Q: The target is RNA polymerase subunit sigma-24, from Bacteria candidate phyla.

Target sequence: MKLNKDQVGELWDEITPKLYGYLFNTLHDWSVADDILQTSWLKAIEALPNFKERNGGFSAWIFSIARNEMRMYWRKNNRQVEFDYNLHDISFKDEINEEMQFVEQLIKKLEKEDRELIRLRYIADLSFKDMTKILNINQVTLRVKIHRALGHARSIIKTQMYE

Starting minibinder: MSKLEIMIELVVEAGKNQRFLLQIFIPRLLGHSVEEVEKAFEKLKKRLREKGLSVSSADSALKSWKKNKKIFDERLEKSRKKLLEEISD

The predicted pose of the binder on its target:
């Protein structure tokens, strides 16, 4: 399959706001997110002649490439994935106070799987179909895991926001 | 349930602690359009008023989100141009 410049631009506009949001919310670094976004798109375009729809649509494919690029970035820089997610989120909030930092640290008590499911479903806006292909799990299992991840998040919030 | 509706439900459930949840959710909405987020915040404020809760945190959060959304969109457009230039060769 070959795409011209206009077709790449259309796919970019459809996919990349959510992909970039996912990358930034995972990495908490604009410059690193920018670099991974570019690398992932270039790799996807270079591999496009050999792209086969057996593992899902183009969106799922690019997200899979980007997730691999993030894993390589963390491995190269000796960073802990769980730790980096919560500590770097502060960069959005110039007026963040100590109470906000406390709440975010409590939210990191969610298991890594629960956080990733929430990011892919609710930050990246991926369909269940796309997520099954990215995560290699069936849709019934995915729906159950997402429901439980949201339930766990509510439980943590309710407990930590004692009234 | 849509992602924005889940945010609304959780923020309303948090009651007087709503500002903390808003600060957590706001950066995660940057991939959504301004129109979508504005509509979600109008629904949120309606629900908050129905429960007798203040809407001031929601107003402040949306204002902050719009400032960050501008930066997000500017970086995204720069990245788009960079990619399209590289594939033109």
């Amino acid at each position: 399959m070959k795409l011209n410049k206009d077709q790449v631009g259309e796919l970019w506009d459809e996919i990349t706001p959510k992909l970039y949001g996912y990358l930034f919310n995972t990495l908490h670094d604009w410059s690193v997110a920018d670099d991974i976004l570019q690398t992932s798109w270039l790799k996807a375009i270079e591999a496009l002649p050999n792209f086969k729809e057996r593992n899902g649509g183009f969106s799922a494919w690019i997200f899979s490439i980007a997730r691999n690029e993030m894993r390589m970035y963390w491995r190269k820089n000796n960073r802990q994935v769980e730790f980096d997610y919560n500590l770097h989120d502060i960069s959005f909030k110039d007026e963040i106070n100590e109470e906000m930092q406390f709440v975010e640290q409590l939210i990191k008590k969610l298991e890594k799987e629960d956080r990733e499911l929430i990011r892919l479903r609710y930050i990246a806006d991926l369909s269940f179909k796309d997520m099954t292909k990215i995560l290699n799990i069936n849709q019934v299992t995915l729906r159950v895991k997402i429901h439980r991840a949201l339930g766990h998040a509510r439980s943590i919030i309710k407990t930590q926001m004692y009234e | 349930m849509s992602k924005l509706e889940i945010m609304i439900e959780l923020v309303v459930e948090a009651g007087k602690n709503q500002r903390f949840l808003l600060q957590i959710f706001i950066p995660r909405l940057l991939g959504h359009s301004v129109e979508e987020v504005e509509k979600a915040f109008e629904k949120l404020k309606k629900r908050l008023r129905e429960k007798g809760l203040s809407v001031s945190s929601a107003d402040s959060a949306l204002k902050s989100w719009k400032k960050n959304k501008k930066i997000f969109d500017e970086r995204l457009e720069k990245s788009r141009k960079k990619l399209l230039e590289e594939i033109s060769d």

Every structure and binding outcome discussed here is a computational prediction, not a measurement.

What does the first round's swap, Asn17Glu in a binder loop, do?

A: The prediction is essentially unchanged, so the starting design remains the incumbent, the best so far. Either side chain rests against the target's Met161, and the added charge seems to matter little.

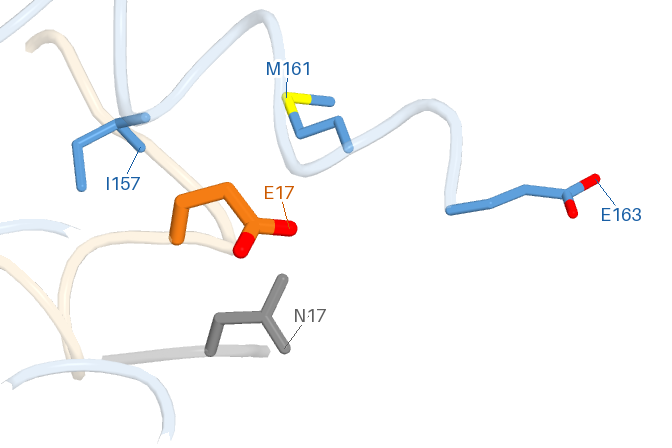
Asn17Glu, with the old side chain gray, the new one orange, and target residues Ile157, Met161 and Glu163 blue. Each close-up shows one of several predicted models, with close polar atoms joined by dashes; the text follows the consensus of the predictions, so the two can differ.

Q: And Leu83Asn, in helix 4?

A: That is a predicted loss. Leucine nestles among the target's Trp12, Trp41, Leu42 and Ile45, whereas asparagine reaches only Trp12 and Gln38. A polar amide probably suits this greasy patch poorly.

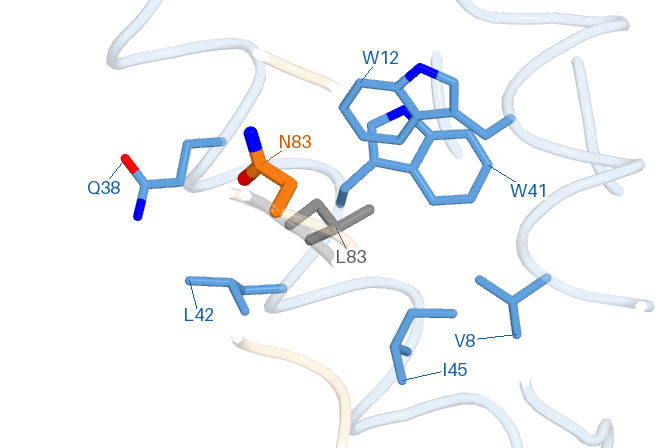
Leu83Asn with target residues Val8, Trp12, Gln38, Trp41, Leu42 and Ile45.

Q: What about Ser79Tyr, a turn earlier?

A: It comes out about even and is not kept. Tyrosine still touches the target's Trp12 and adds a hydrogen bond to Asp34, but the backbone hydrogen bond with Gln38 goes. These changes may offset each other.

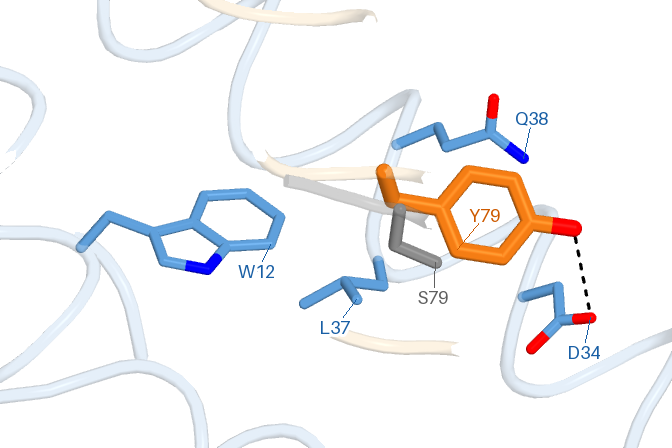
Ser79Tyr beside target residues Trp12, Asp34, Leu37 and Gln38.

Q: How does Gly31Glu + Ser79Phe + Ile87Glu fare, in a loop and helix 4?

A: The predicted loss is large, and the binder can no longer be placed reliably. Its Ile87 normally lies against the target's Val8 and Ile45, where a charge could be costly, but no single swap can be blamed.

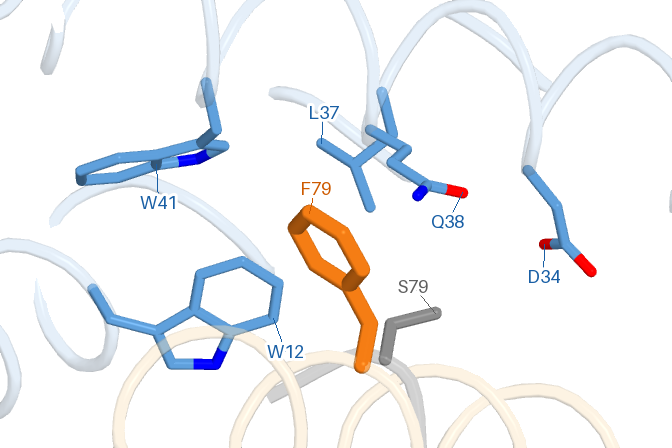
Ser79Phe with target residues Trp12, Asp34, Leu37, Gln38 and Trp41.

Q: What happens with Phe20Pro, in helix 2?

A: There is no clear predicted change, and the incumbent stays. Phenylalanine touches the target's Glu99, Val103 and Met161; proline touches Glu99 and Phe102. The aromatic ring appears dispensable, and proline may be tolerated because it sits near the helix's start.

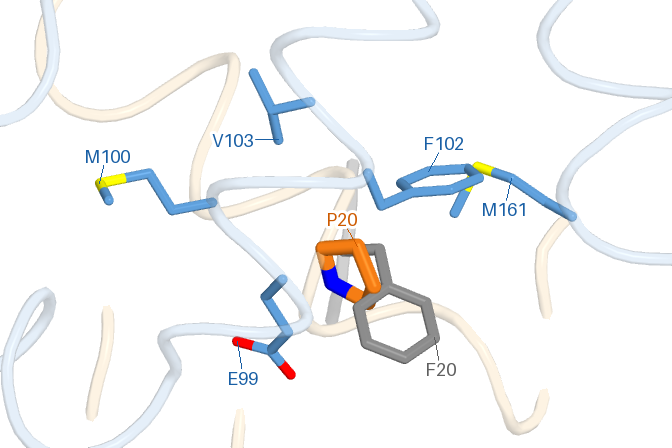
Phe20Pro among target residues Glu99, Phe102, Val103 and Met161.

Q: And Arg75Val, in helix 4?

A: The predicted effect is negative. Arginine lies along the target's Tyr20 and Trp30, hydrogen-bonds to Tyr20 and forms a salt bridge with Asp34. Valine merely touches Tyr20, suggesting that reach and polar chemistry matter here.

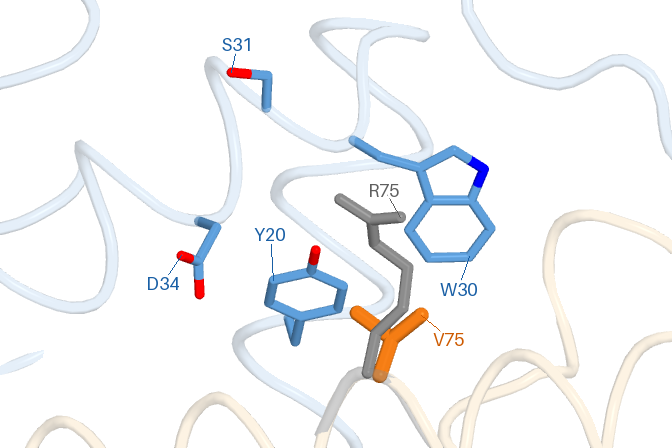
Arg75Val with target residues Tyr20, Trp30, Ser31 and Asp34.

Q: What of Glu9Lys + Phe72Ile + Lys82Met, across helices 1 and 4?

A: Together they give a predicted loss, and the binder shifts. Position 9 loses its salt bridge to the target's Arg154, which lysine may repel. Isoleucine misses the target's Pro17 and Gly21, and methionine only grazes Gln38. This round cannot separate their costs.

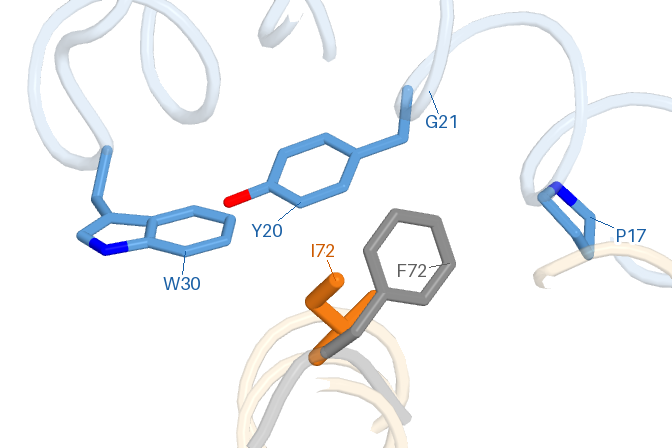
Phe72Ile beside target residues Pro17, Tyr20, Gly21 and Trp30.

Q: And Leu10Arg + Glu13Val + Gly31Ser, in helix 1 and a loop?

A: This round's predicted effect is negative, with the binder again displaced. Serine settles against the target's Pro17 and Lys18, but the target's Arg154 loses both its packing with binder Leu10 and its salt bridge with binder Glu13. A loosened helix 1 is a plausible cause, though no swap is isolated.

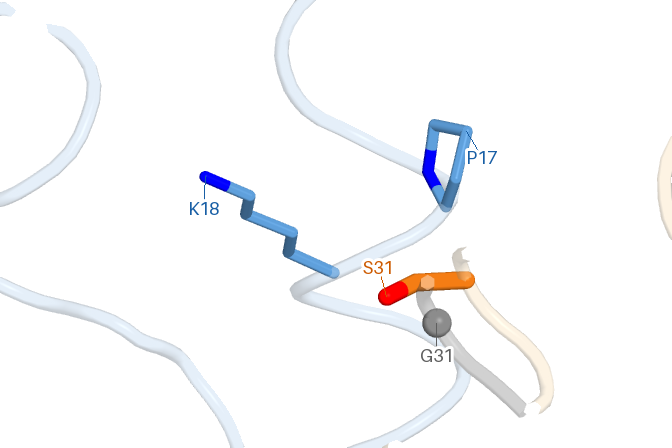
Gly31Ser next to target residues Pro17 and Lys18.

Q: What does Arg80Leu do in helix 4?

A: It brings a large predicted loss, leaving no trustworthy binding arrangement. Arginine leans on the target's Trp12, pairs with Asp13 and hydrogen-bonds to the Gly9 backbone. That hydrogen bond also disappears in neutral rounds, so the salt bridge, which leucine cannot make, probably matters more.

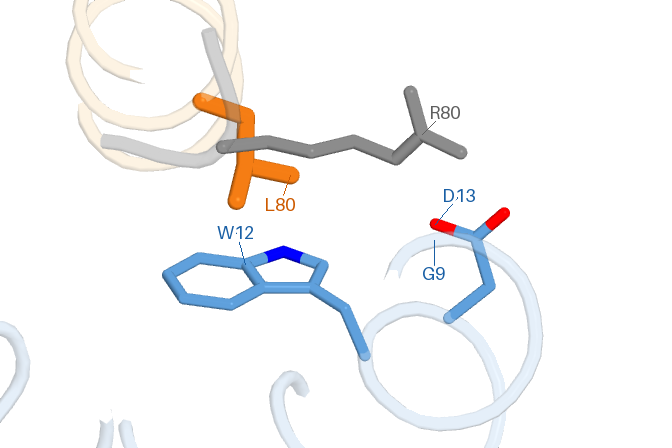
Arg80Leu, overlaid on the incumbent's pose, with target residues Gly9, Trp12 and Asp13.

Q: And Phe72Leu, in the same helix?

A: A loss is predicted. Like isoleucine earlier, leucine keeps the target's Tyr20 and Trp30 but misses Pro17 and Gly21. The broad ring seems to span a surface that these smaller hydrophobic side chains cannot.

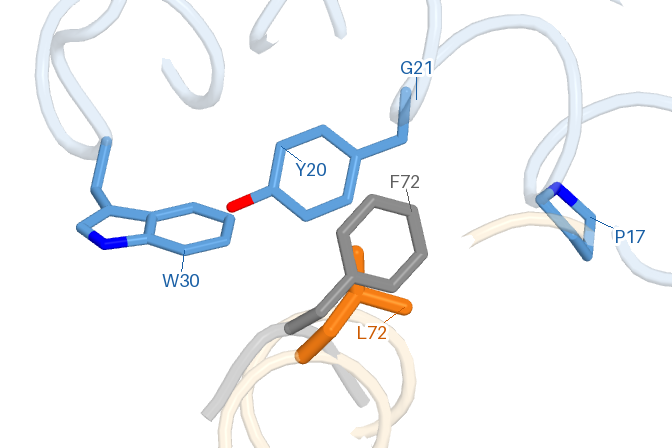
Phe72Leu with target residues Pro17, Tyr20, Gly21 and Trp30.

Q: How about Arg28Met, in helix 2?

A: This is a predicted gain and becomes the incumbent. Methionine gives up arginine's hydrogen bond to the target's Tyr85, stays against Ile123 and gains a backbone hydrogen bond with Asn25. An uncharged, flexible side chain may be a better neighbour for the nonpolar Ile123.

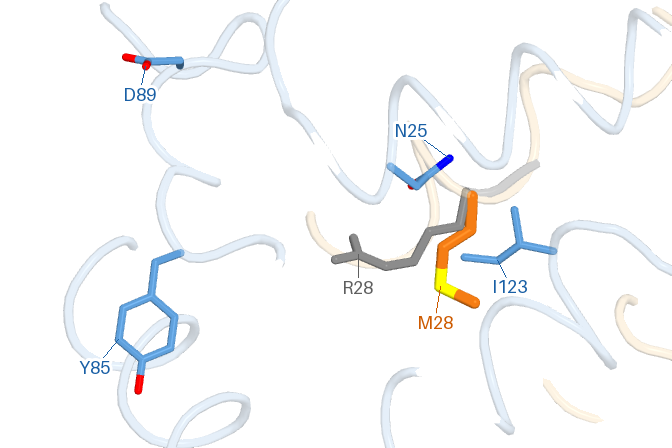
Arg28Met among target residues Asn25, Tyr85, Asp89 and Ile123.

Q: What comes of Leu10Phe, in helix 1?

A: The predicted effect is neutral, so leucine stays. The ring extends contact from the target's Arg154 to Leu150, Ala153 and Ile157 as well. The contacts do not explain why this brings no benefit.

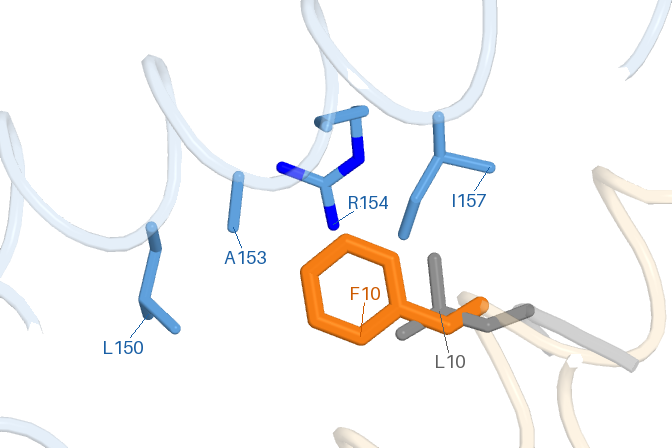
Leu10Phe beside target residues Leu150, Ala153, Arg154 and Ile157.

Q: And Leu21Val, in helix 2?

A: Its predicted effect is positive, and it joins Arg28Met in the incumbent. Leucine rests on the target's Ile157, while valine just brushes Met161. The binder's Phe20 now meets the target's Leu106, Ile157 and Gln160, although binder Arg19 loses its salt bridge to Glu99. The smaller residue may let its neighbour repack, but that explanation is tentative.

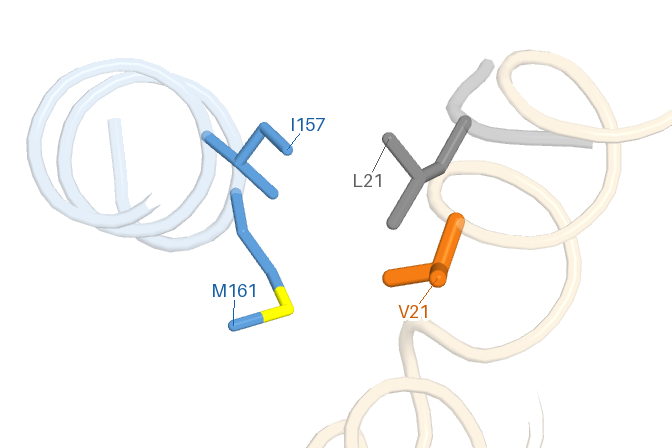
Leu21Val with target residues Ile157 and Met161.

Q: What about Ile6Leu, in helix 1?

A: The prediction hardly moves, and the incumbent stands. Both isomers touch the target's Tyr122, and leucine also reaches Leu150. Their similar size and greasiness may make them nearly interchangeable.

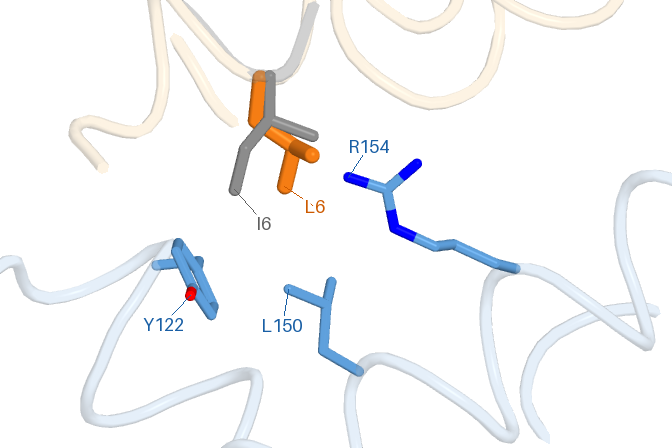
Ile6Leu near target residues Tyr122, Leu150 and Arg154.

Q: How does Lys3Leu + Ile6Leu + Leu10Phe fare, all in helix 1?

A: The trio yields a predicted gain and is carried forward. Position 3 trades a salt bridge to the target's Asp125 and a hydrogen bond to the Tyr122 backbone for nonpolar contact spanning Tyr122 and Ile123. Binder Leu6 adds the target's Leu150, and Phe10 sits against Ala153, Arg154 and Ile157, where leucine made only glancing contact. Binder Glu13 and Arg19 regain their salt bridges, while Phe20 loses its recently acquired contacts.

A more continuous hydrophobic face may be responsible. Ile6Leu and Leu10Phe are each neutral alone, but Lys3Leu is never tried singly, so the credit belongs to the combination.

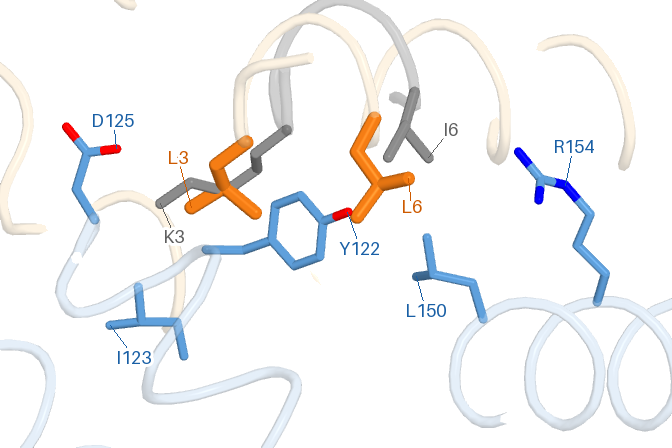
Lys3Leu + Ile6Leu with target residues Tyr122, Ile123, Asp125, Leu150 and Arg154.

Q: And Phe20Ile, in helix 2?

A: It is predicted to tie with the incumbent, which stays. Isoleucine retains the target's Glu99, Phe102 and Met161 and drops Val103, again suggesting that no aromatic ring is needed here.

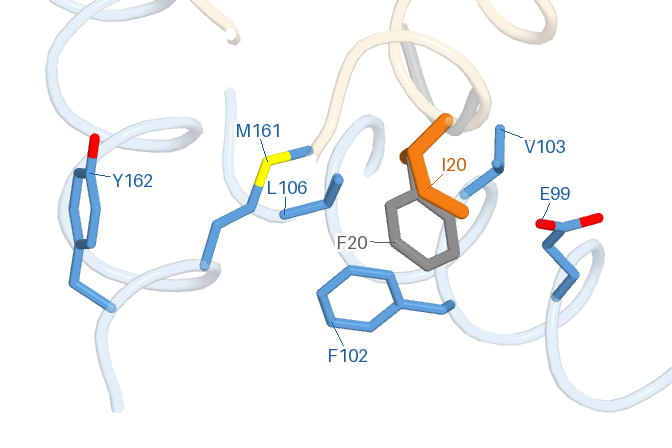
Phe20Ile among target residues Glu99, Phe102, Val103 and Met161.

Q: What does Glu13Asp + Arg19Tyr + Lys67Trp do, across helices 1, 2 and 4?

A: Little changes in the prediction, and the swaps are not kept. The shorter aspartate loses the salt bridge to the target's Arg154, and tyrosine touches the target's Glu99 without pairing charges. Position 67 makes no lasting contact either way. Those bridges look dispensable, unless the swaps compensate for one another.

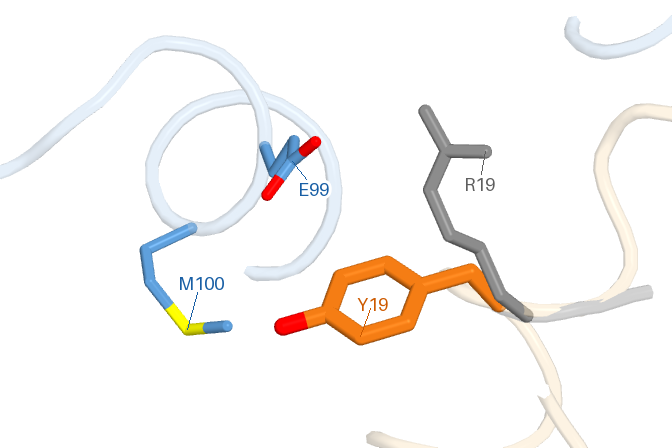
Arg19Tyr beside target residues Glu99 and Met100.

Q: Which design is best overall?

A: The one carrying Lys3Leu + Ile6Leu + Leu10Phe + Leu21Val + Arg28Met, a large predicted gain over the start with a confidently modelled interface.

Final sequence: MSLLELMIEFVVEAGKNQRFVLQIFIPMLLGHSVEEVEKAFEKLKKRLREKGLSVSSADSALKSWKKNKKIFDERLEKSRKKLLEEISD

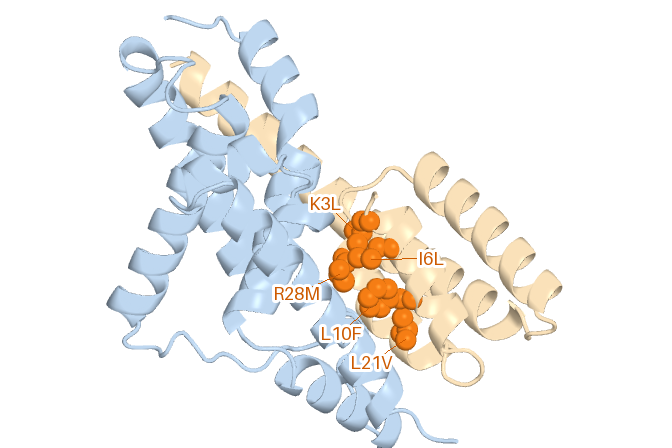
The final complex, with the target pale blue, the binder pale orange and side chains that differ from the start as orange spheres.

Q: What does this target want from a binder?

A: The predictions favor preserving the anchors of helix 4. These are a broad aromatic at 72 over the target's Pro17, Tyr20, Gly21 and Trp30, arginines at 75 and 80 reaching the target's Asp34 and Asp13, and leucine at 83 in the patch around the target's Trp12 and Trp41.

They also favor a hydrophobic face on helix 1, with Leu3, Leu6 and Phe10 together, plus Val21 and Met28 on helix 2. Binder positions 17, 20 and 79 tolerate the single swaps tried, and extra contact alone does not ensure a predicted gain.

They disfavor a smaller aliphatic residue at 72, short nonpolar replacements at 75 or 80, and a polar residue at 83. Positive charge at 9 or 10 and negative charge at 87 also look risky, though that evidence comes only from combined swaps.